# Fitting a nanobody to an ACT domain

A tyrosine sits almost at the start of the target chain, at a site where strands, loops and a helix meet. The target is an amino acid-binding ACT domain-containing protein from Pseudomonadota, and the binder is a 116-residue nanobody. All structures and outcomes here are computed predictions, and real binding may differ.

Target sequence: MYDLQFHLMNRPGTLAELGEAMGRAGVPFEGGGVFSNGDQAIAHFLFLDGEAAARAAAEAGIPVIAIRNPLIRRLKQGTPGQLGAISRALAEAGVNVLVQYSDHRNRLVLICDQEDVARRVTEEWSVGDDLPIEAQ

Starting nanobody: QLQLVESGGGLVQAGGSMRLSCAASGSIIRDQIGWHRQAPGKQRELVAAIALKGAYYDDSVKGRFTISRDNTKNTVYLQMNSLKVEDTAVYYCARRPFDEVFRLYWGQGTQVTVSS

A model of the two together, with the target as the first chain:
Amino acid sequence: MYDLQFHLMNRPGTLAELGEAMGRAGVPFEGGGVFSNGDQAIAHFLFLDGEAAARAAAEAGIPVIAIRNPLIRRLKQGTPGQLGAISRALAEAGVNVLVQYSDHRNRLVLICDQEDVARRVTEEWSVGDDLPIEAQ
Amino acid sequence: QLQLVESGGGLVQAGGSMRLSCAASGSIIRDQIGWHRQAPGKQRELVAAIALKGAYYDDSVKGRFTISRDNTKNTVYLQMNSLKVEDTAVYYCARRPFDEVFRLYWGQGTQVTVSS
């Protein structure tokens, strides 16, 4: 799984252009979100085939700011406070969460400033072998 | 082979201006070109990037820095105005080629030092 960070102008149609570019390339979105920041928008989207997504963005002329392998975890359904619990474990280890969203499979997607530490301290919420998980 | 040569760095007083250049081998018209910087003891950070559909600026430089390109010279510029001491860093040009979108090619960097 790959997280791609895109730069979008904060105006009507720019998200549509990104979505249309991925559609023309046959690249499905697996999760993500868009957040405004003044006249720009910060867009993070999850892809199984990150190279195909990056190529589709390049063909559309859309800037790709970063390409990352995010940390993916699964919160216990039906147990309140799970986001608080995982976030506390990260904070106690001195790990800052840079990006957080949910994917289309109800998994928690995280980008952190200390990836190896984040992976270790969140192992309790591991998703097994749904996606490749790199060893420390 | 893709090559990037940065120039234009040096010493400047706070509040001053400086223009960095990045000369690329071959056509850049379809590529993404960006400027990153790395201060001592800090991680390398993206400062600005330009592609066909627009330009990105980090919040720390927005309104002060302008990225532009000259496709006839295959050159990308970073105009830096209202410089601050915290802008002191090695500035690197990076190229994401249209046909190798997962790869970044880096220049060797140019030092920018902003004195108070």

Numbering is sequential along each chain and follows no antibody scheme. Each mutant is made from, and compared with, the best design so far, called the reference.

## 1. G54D and F102Y

Binder Gly54, in CDR2, grazes target Pro63, while Phe102, in CDR3, nestles among target Tyr2, Gly50, Glu51, Ala54 and Ile67. Where does the G54D, F102Y mutant stand in predicted binding?

Behind the reference. No reliable pose emerges, so contacts cannot show whether the new charge or the new hydroxyl is responsible.

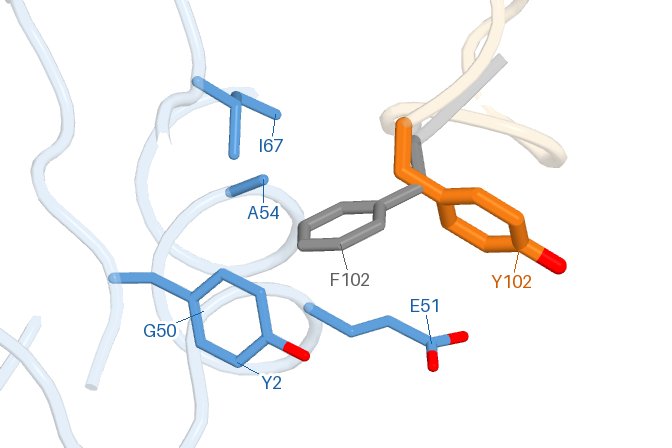
F102Y is shown with the old side chain gray, the new one orange, and target residues, including Tyr2 and Ile67, blue. Each close-up shows one of several predicted models, with close polar atoms joined by dashes; the text counts only contacts that most of the models share.

## 2. Y56F

Binder Tyr56, in CDR2, rests against the target's strand residues His7 and Ile65. Is the binder expected to become less sticky with Y56F?

No, about equally sticky, and the reference stays. Phenylalanine keeps the same partners, suggesting that the hydroxyl adds little, although the backbone of binder Tyr57 loses its hydrogen bond to target Gln40.

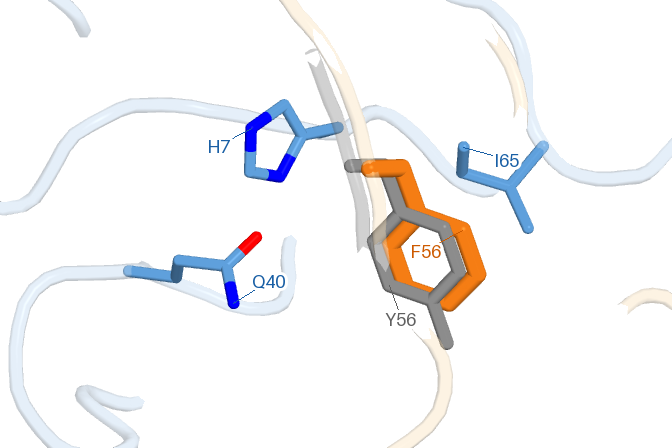
Y56F appears beside target His7, Gln40 and Ile65.

## 3. Q32E and F102L

Binder Gln32, in CDR1, touches target Pro63 and Val64 and hydrogen-bonds to the latter's backbone. Binder Phe102 lies between the target's helix and strands. What happens to predicted affinity with Q32E and F102L?

It falls sharply, with no dependable pose. Glutamate lacks the amide's hydrogen-bond donor and leucine lacks the ring, so either could contribute.

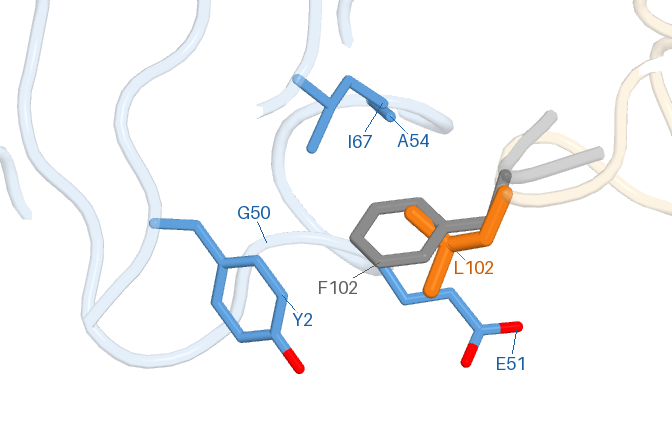
F102L appears among target Tyr2, Glu51, Ala54 and Ile67.

## 4. Y56I and R96H

Binder Tyr56 meets target His7 and Ile65, and Arg96, in CDR3, brushes target Val64, Ile65 and Ile67. Is modelled binding worse or better with Y56I and R96H?

Far worse. The binder cannot be placed with confidence, leaving the cause unresolved.

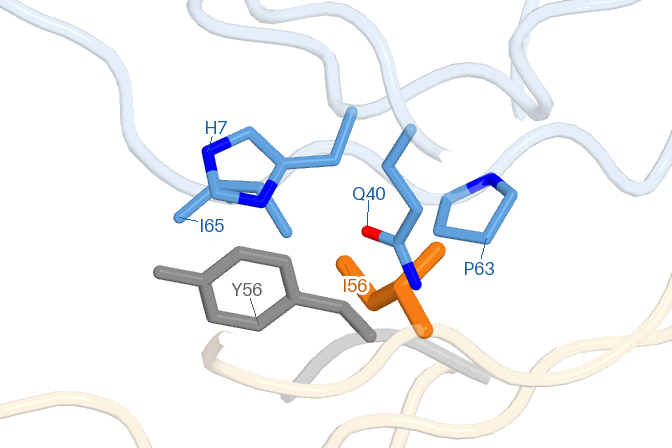
Y56I is drawn with target His7, Gln40, Pro63 and Ile65.

## 5. Q32R and L52V

Binder Gln32 bonds to the backbone of target Val64, and Leu52, in CDR2, leans on Gly61 in a target loop. Where do Q32R and L52V leave predicted binding?

Far behind the reference, with an uncertain pose. Arginine may be too long to replace glutamine here, but the shorter, branched valine could also matter.

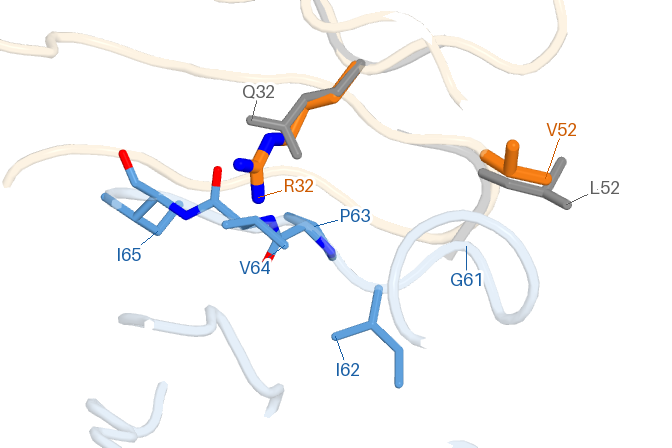
Q32R and L52V are laid onto the earlier pose near target Gly61, Pro63 and Val64.

## 6. A51L and G54M

In CDR2, binder Ala51 touches target Pro63, which binder Gly54 only skims. Do A51L and G54M make the modelled binder less sticky?

No, stickier, and this mutant becomes the reference. Leu51 spans target Gly61, Ile62 and Pro63, and Met54 also meets that proline. Together the larger nonpolar side chains probably bury more of the loop, outweighing binder Lys53's lost salt bridge to target Glu17 and its lost contacts with target Ala60 and Gly61.

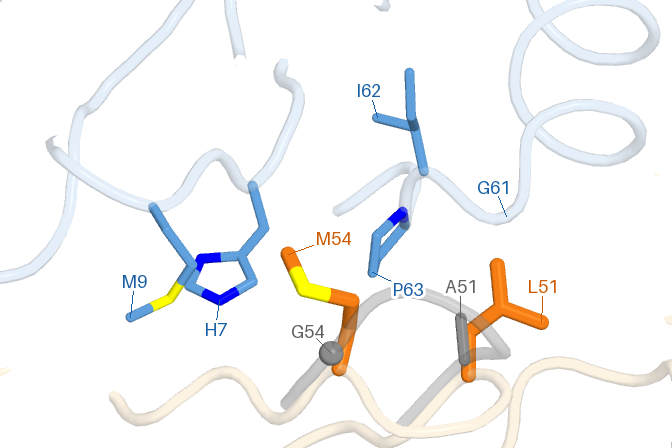
A51L and G54M are shown with target His7, Gly61, Ile62 and Pro63.

## 7. Y56F and F102Y

Binder Tyr56 lies against target His7 and Ile65, and binder Phe102 occupies the pocket beside target Tyr2. What happens to computed affinity with Y56F and F102Y?

It drops steeply, and no pose is trustworthy. Y56F alone is about neutral in the starting design, so suspicion falls on F102Y, though this pair does not isolate it.

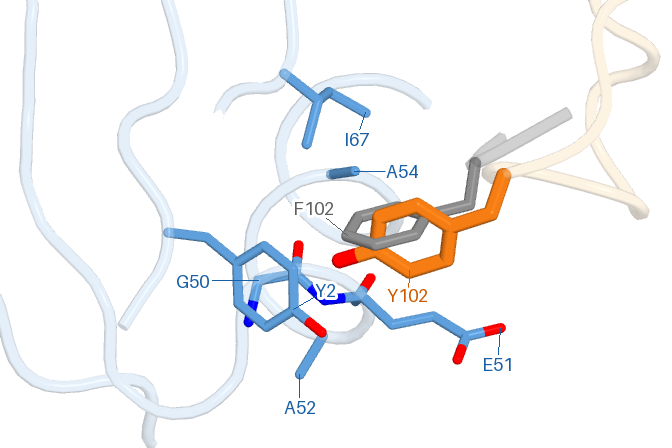
F102Y is laid onto the earlier pose among target Tyr2, Gly50, Glu51 and Ile67.

## 8. L52F

Binder Leu52 now only grazes target Gly61. Is predicted binding worse or better with L52F?

Neither; it is about unchanged, and leucine stays. The ring settles against target Gly61 but finds no new partner, which may be why its bulk brings no gain.

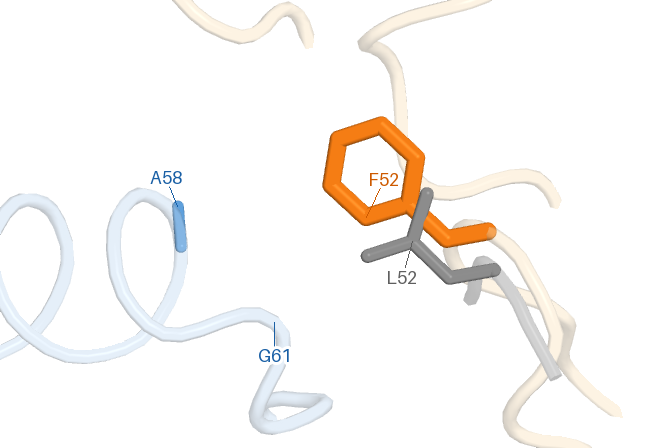
L52F appears near target Ala58 and Gly61.

## 9. L52R

L52R gives the same binder position, lightly touching target Gly61, a long, charged side chain. Where does this mutant stand in modelled binding?

Ahead of the reference, which it replaces. Arg52 lies against target Gly61 and hydrogen-bonds to the backbone of target Glu59, while binder Met54 gains contact with target His7. The bond, which leucine and phenylalanine side chains cannot make, plausibly helps.

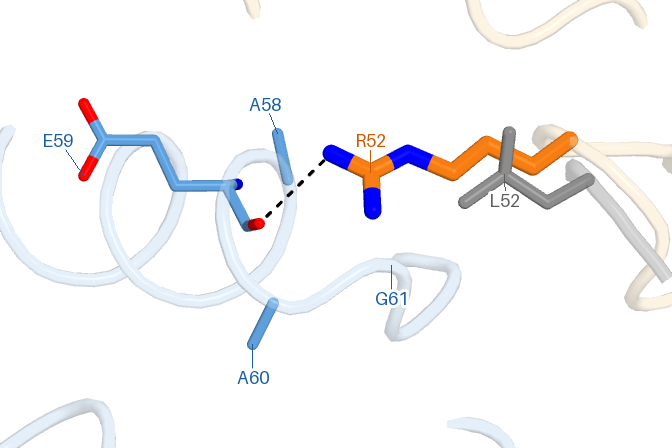
L52R is drawn beside target Ala58, Glu59, Ala60 and Gly61.

## 10. F98I and V101Y

In CDR3, binder Phe98 touches target Ala58 and Glu59, and binder Val101 touches target Ala54. Is the binder predicted to become less sticky with F98I and V101Y?

No, stickier, and both mutations carry forward. Ile98 keeps target Ala58. Tyr101 covers target Ala54, Ala57, Ala58 and Val64 and hydrogen-bonds to the backbone of target Ile62. The helix's small alanines seem to leave room for a broad ring, though neither mutation is tested alone.

Elsewhere, binder Arg96 bonds to the backbone of target Val64, and binder Arg103 forms a salt bridge with target Glu51. Binder Arg52 loses its contacts, and binder Lys62 its salt bridge to target Asp39.

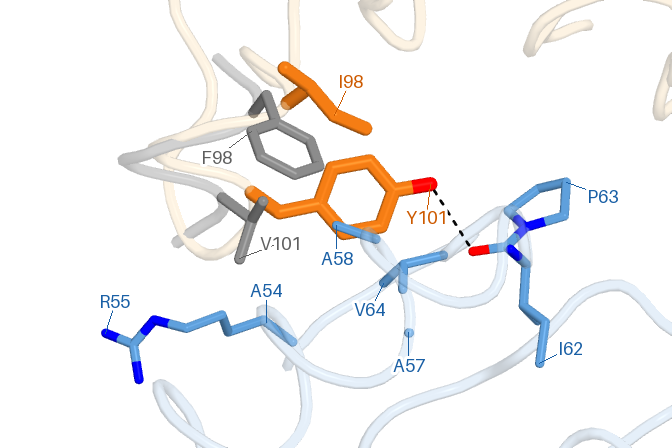
V101Y and F98I are shown with target Ala54, Ala57, Ala58, Ile62 and Val64.

## 11. M54G

Binder Met54 rests on target His7 and Pro63. What happens to expected affinity when M54G removes its side chain?

It falls a long way. Glycine makes no lasting contact, binder Leu51 parts from target Gly61 and Ile62, and binder Ala55 loses its backbone bond to target His7, although the binder's Lys62 salt bridge returns. Methionine appears both to cover the target and to steady its CDR2 neighbours.

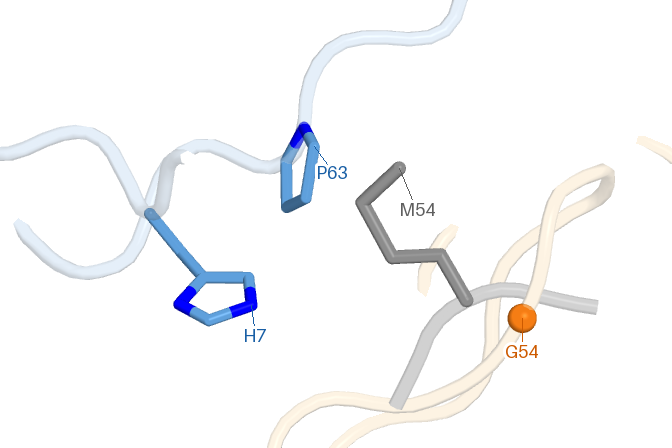
M54G appears beside target His7 and Pro63.

## 12. F102Y

Binder Phe102 is surrounded by target Tyr2, Gly50, Glu51, Ala54 and Ile67. Is computed binding worse or better with F102Y alone?

Far worse, with no reliable pose to inspect. Only a hydroxyl is added, so the pocket probably lacks room or a bonding partner for it.

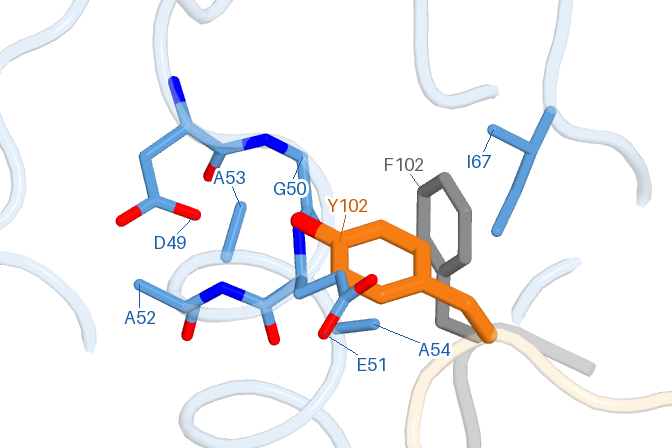
F102Y is laid onto the earlier pose near target Gly50, Glu51, Ala54 and Ile67.

## 13. M54G and F102L

Binder Met54 covers target His7 and Pro63, while binder Phe102 fills the pocket by target Tyr2. Where does the M54G, F102L mutant stand in predicted binding?

Far behind the reference, with no clear pose. M54G is very costly by itself, so this says little about leucine.

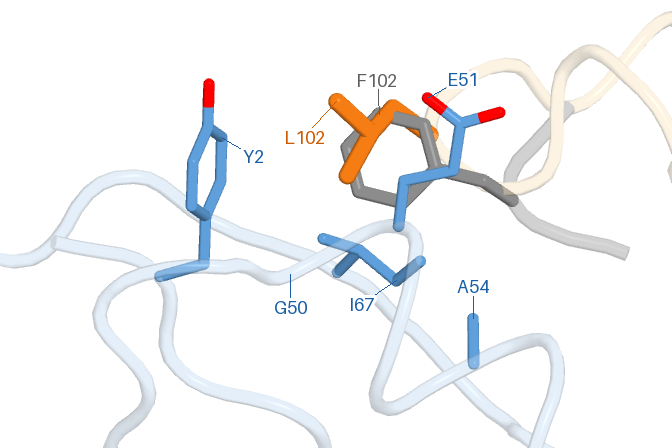
F102L is drawn with target Tyr2, Gly50, Ala54 and Ile67.

## 14. Y56W and F102K

Binder Tyr56 contacts target His7 and Ile65, and binder Phe102 sits by target Ala54 and Ile67. Do Y56W and F102K make the modelled binder less sticky?

Yes, much less, and its placement is uncertain. Burying lysine's charge in a largely nonpolar pocket could be costly, as could tryptophan's bulk.

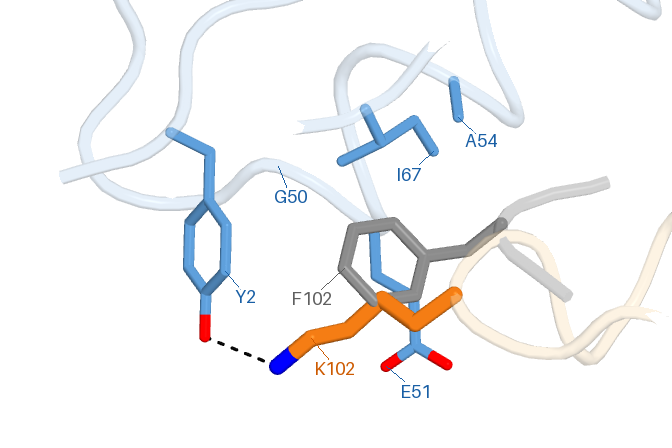
F102K appears among target Tyr2, Glu51, Ala54 and Ile67.

## 15. Y101P and R103I

Binder Tyr101 covers the target's helix alanines, and binder Arg103 pairs with target Glu51. What happens to predicted affinity with Y101P and R103I?

It falls sharply. Pro101 touches target Glu51, Ala54 and Arg55, while Ile103 has no stable partner. Binder Arg96 releases target Val64, and binder Phe102 loses target Ala54. The missing ring, hydrogen bonds and salt bridge may all contribute.

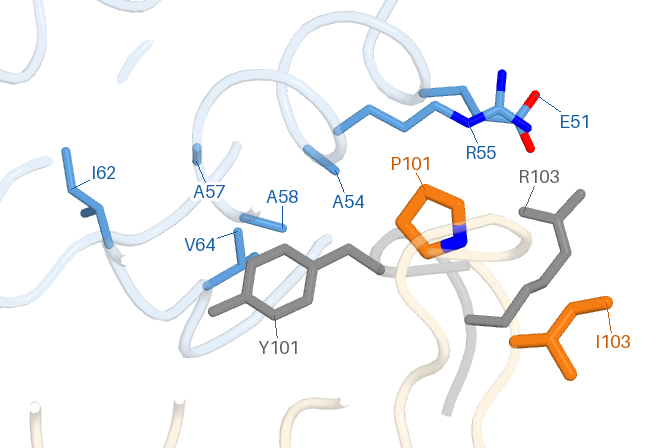
Y101P and R103I are shown with target Glu51, Ala54, Arg55 and Ala58.

## 16. F102L and L104E

Binder Phe102 occupies its pocket by target Tyr2, whereas Leu104, also in CDR3, makes no consistent contact. Is expected binding worse or better with F102L and L104E?

Far worse. The binder adopts a different pose, with Leu102 against target Ile42 and Glu104 unengaged. Losing the ring may unseat CDR3, though the added charge could also disturb it.

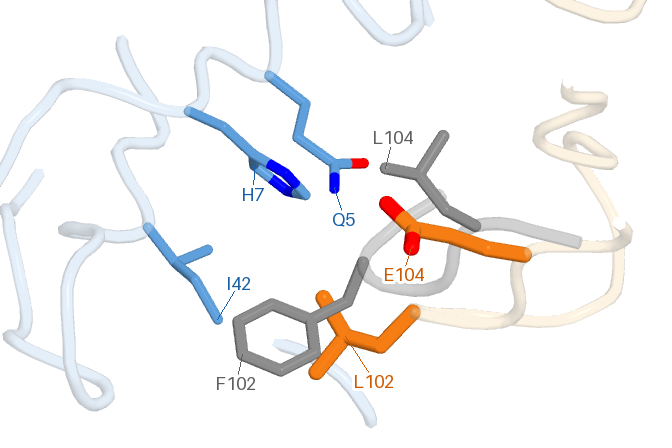
F102L and L104E appear near target Gln5, His7 and Ile42, with the old binder laid onto the new pose.

## 17. L51A and F102L

Binder Leu51 spans target Gly61, Ile62 and Pro63, and binder Phe102 reaches from the target's helix to its Tyr2. Where do L51A and F102L leave computed binding?

Far behind the reference. Ala51 keeps only target Pro63, Leu102 stays in the pocket but misses target Tyr2, and binder Arg96 loses target Val64. Binder Arg52 and Lys53 regain backbone hydrogen bonds, apparently too little to offset the smaller side chains.

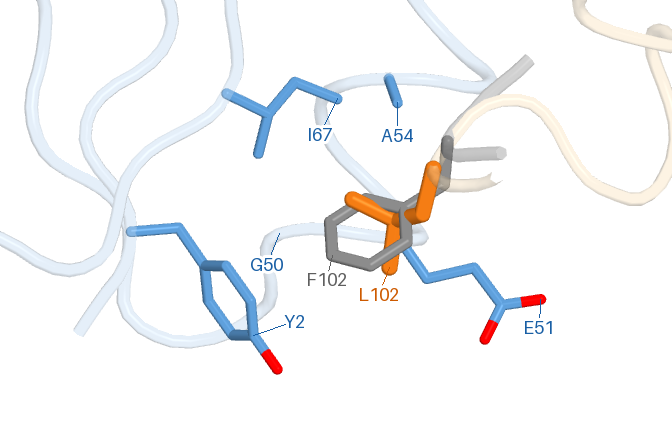
F102L is shown beside target Tyr2, Gly50, Glu51, Ala54 and Ile67.

## 18. F102I

Binder Phe102 contacts target Tyr2, Gly50, Glu51, Ala54 and Ile67. Is the binder predicted to become less sticky with F102I?

Yes, much less. Ile102 keeps most of those partners and adds a backbone hydrogen bond to target Glu51, but misses target Ala54. Binder Ala55 and Arg96 lose their hydrogen bonds, despite gains for binder Leu51 and Lys62. Hydrophobicity alone seems insufficient: the pocket appears to need a flat ring.

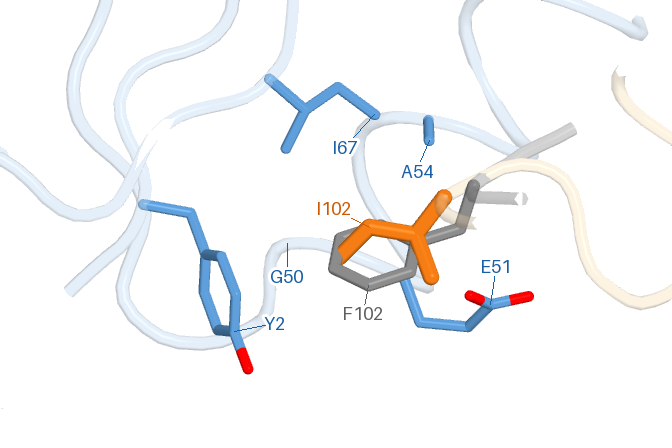
F102I is drawn among target Tyr2, Gly50, Glu51, Ala54 and Ile67.

## The resulting design

Mutant 10 is the best overall. It carries A51L, L52R, G54M, F98I and V101Y, has a confidently modelled interface, and is predicted to bind far better than the start.

Final sequence: QLQLVESGGGLVQAGGSMRLSCAASGSIIRDQIGWHRQAPGKQRELVAAILRKMAYYDDSVKGRFTISRDNTKNTVYLQMNSLKVEDTAVYYCARRPIDEYFRLYWGQGTQVTVSS

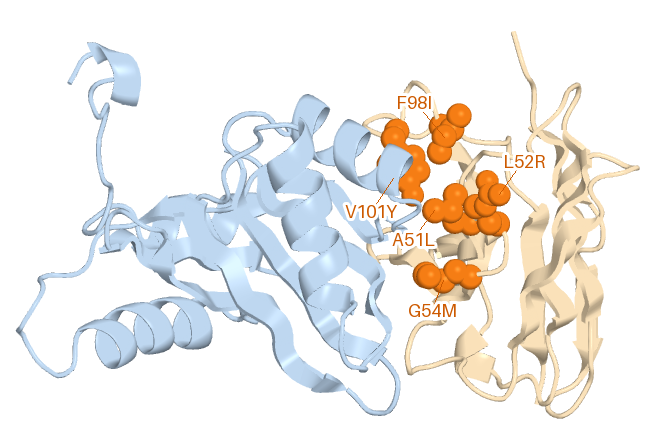
The whole final complex shows the target in pale blue, the binder in pale orange, and side chains that differ from the start as orange spheres.

## What does this target want from a binder?

In CDR3, the predictions favor phenylalanine at binder position 102, between the target's helix and its Tyr2 and Ile67. They also favor Tyr101 and Ile98, as a pair, over the helix alanines, supported by binder Arg96 bonding to the target backbone and binder Arg103 pairing with target Glu51.

In CDR2, they favor sizeable nonpolar side chains, Leu51 and especially Met54, around target Pro63. Binder position 56 accepts tyrosine or, in the starting design, phenylalanine against target His7 and Ile65. Binder Arg52 helps when introduced, although its contacts do not persist. In CDR1, Gln32 keeps its bond to the backbone of target Val64, and its charged replacements fare badly, though only tested alongside other mutations.

The predictions argue most directly against tyrosine or isoleucine at binder position 102 and against a return to glycine at 54. Every mutant that gives up Phe102 is predicted to bind less well.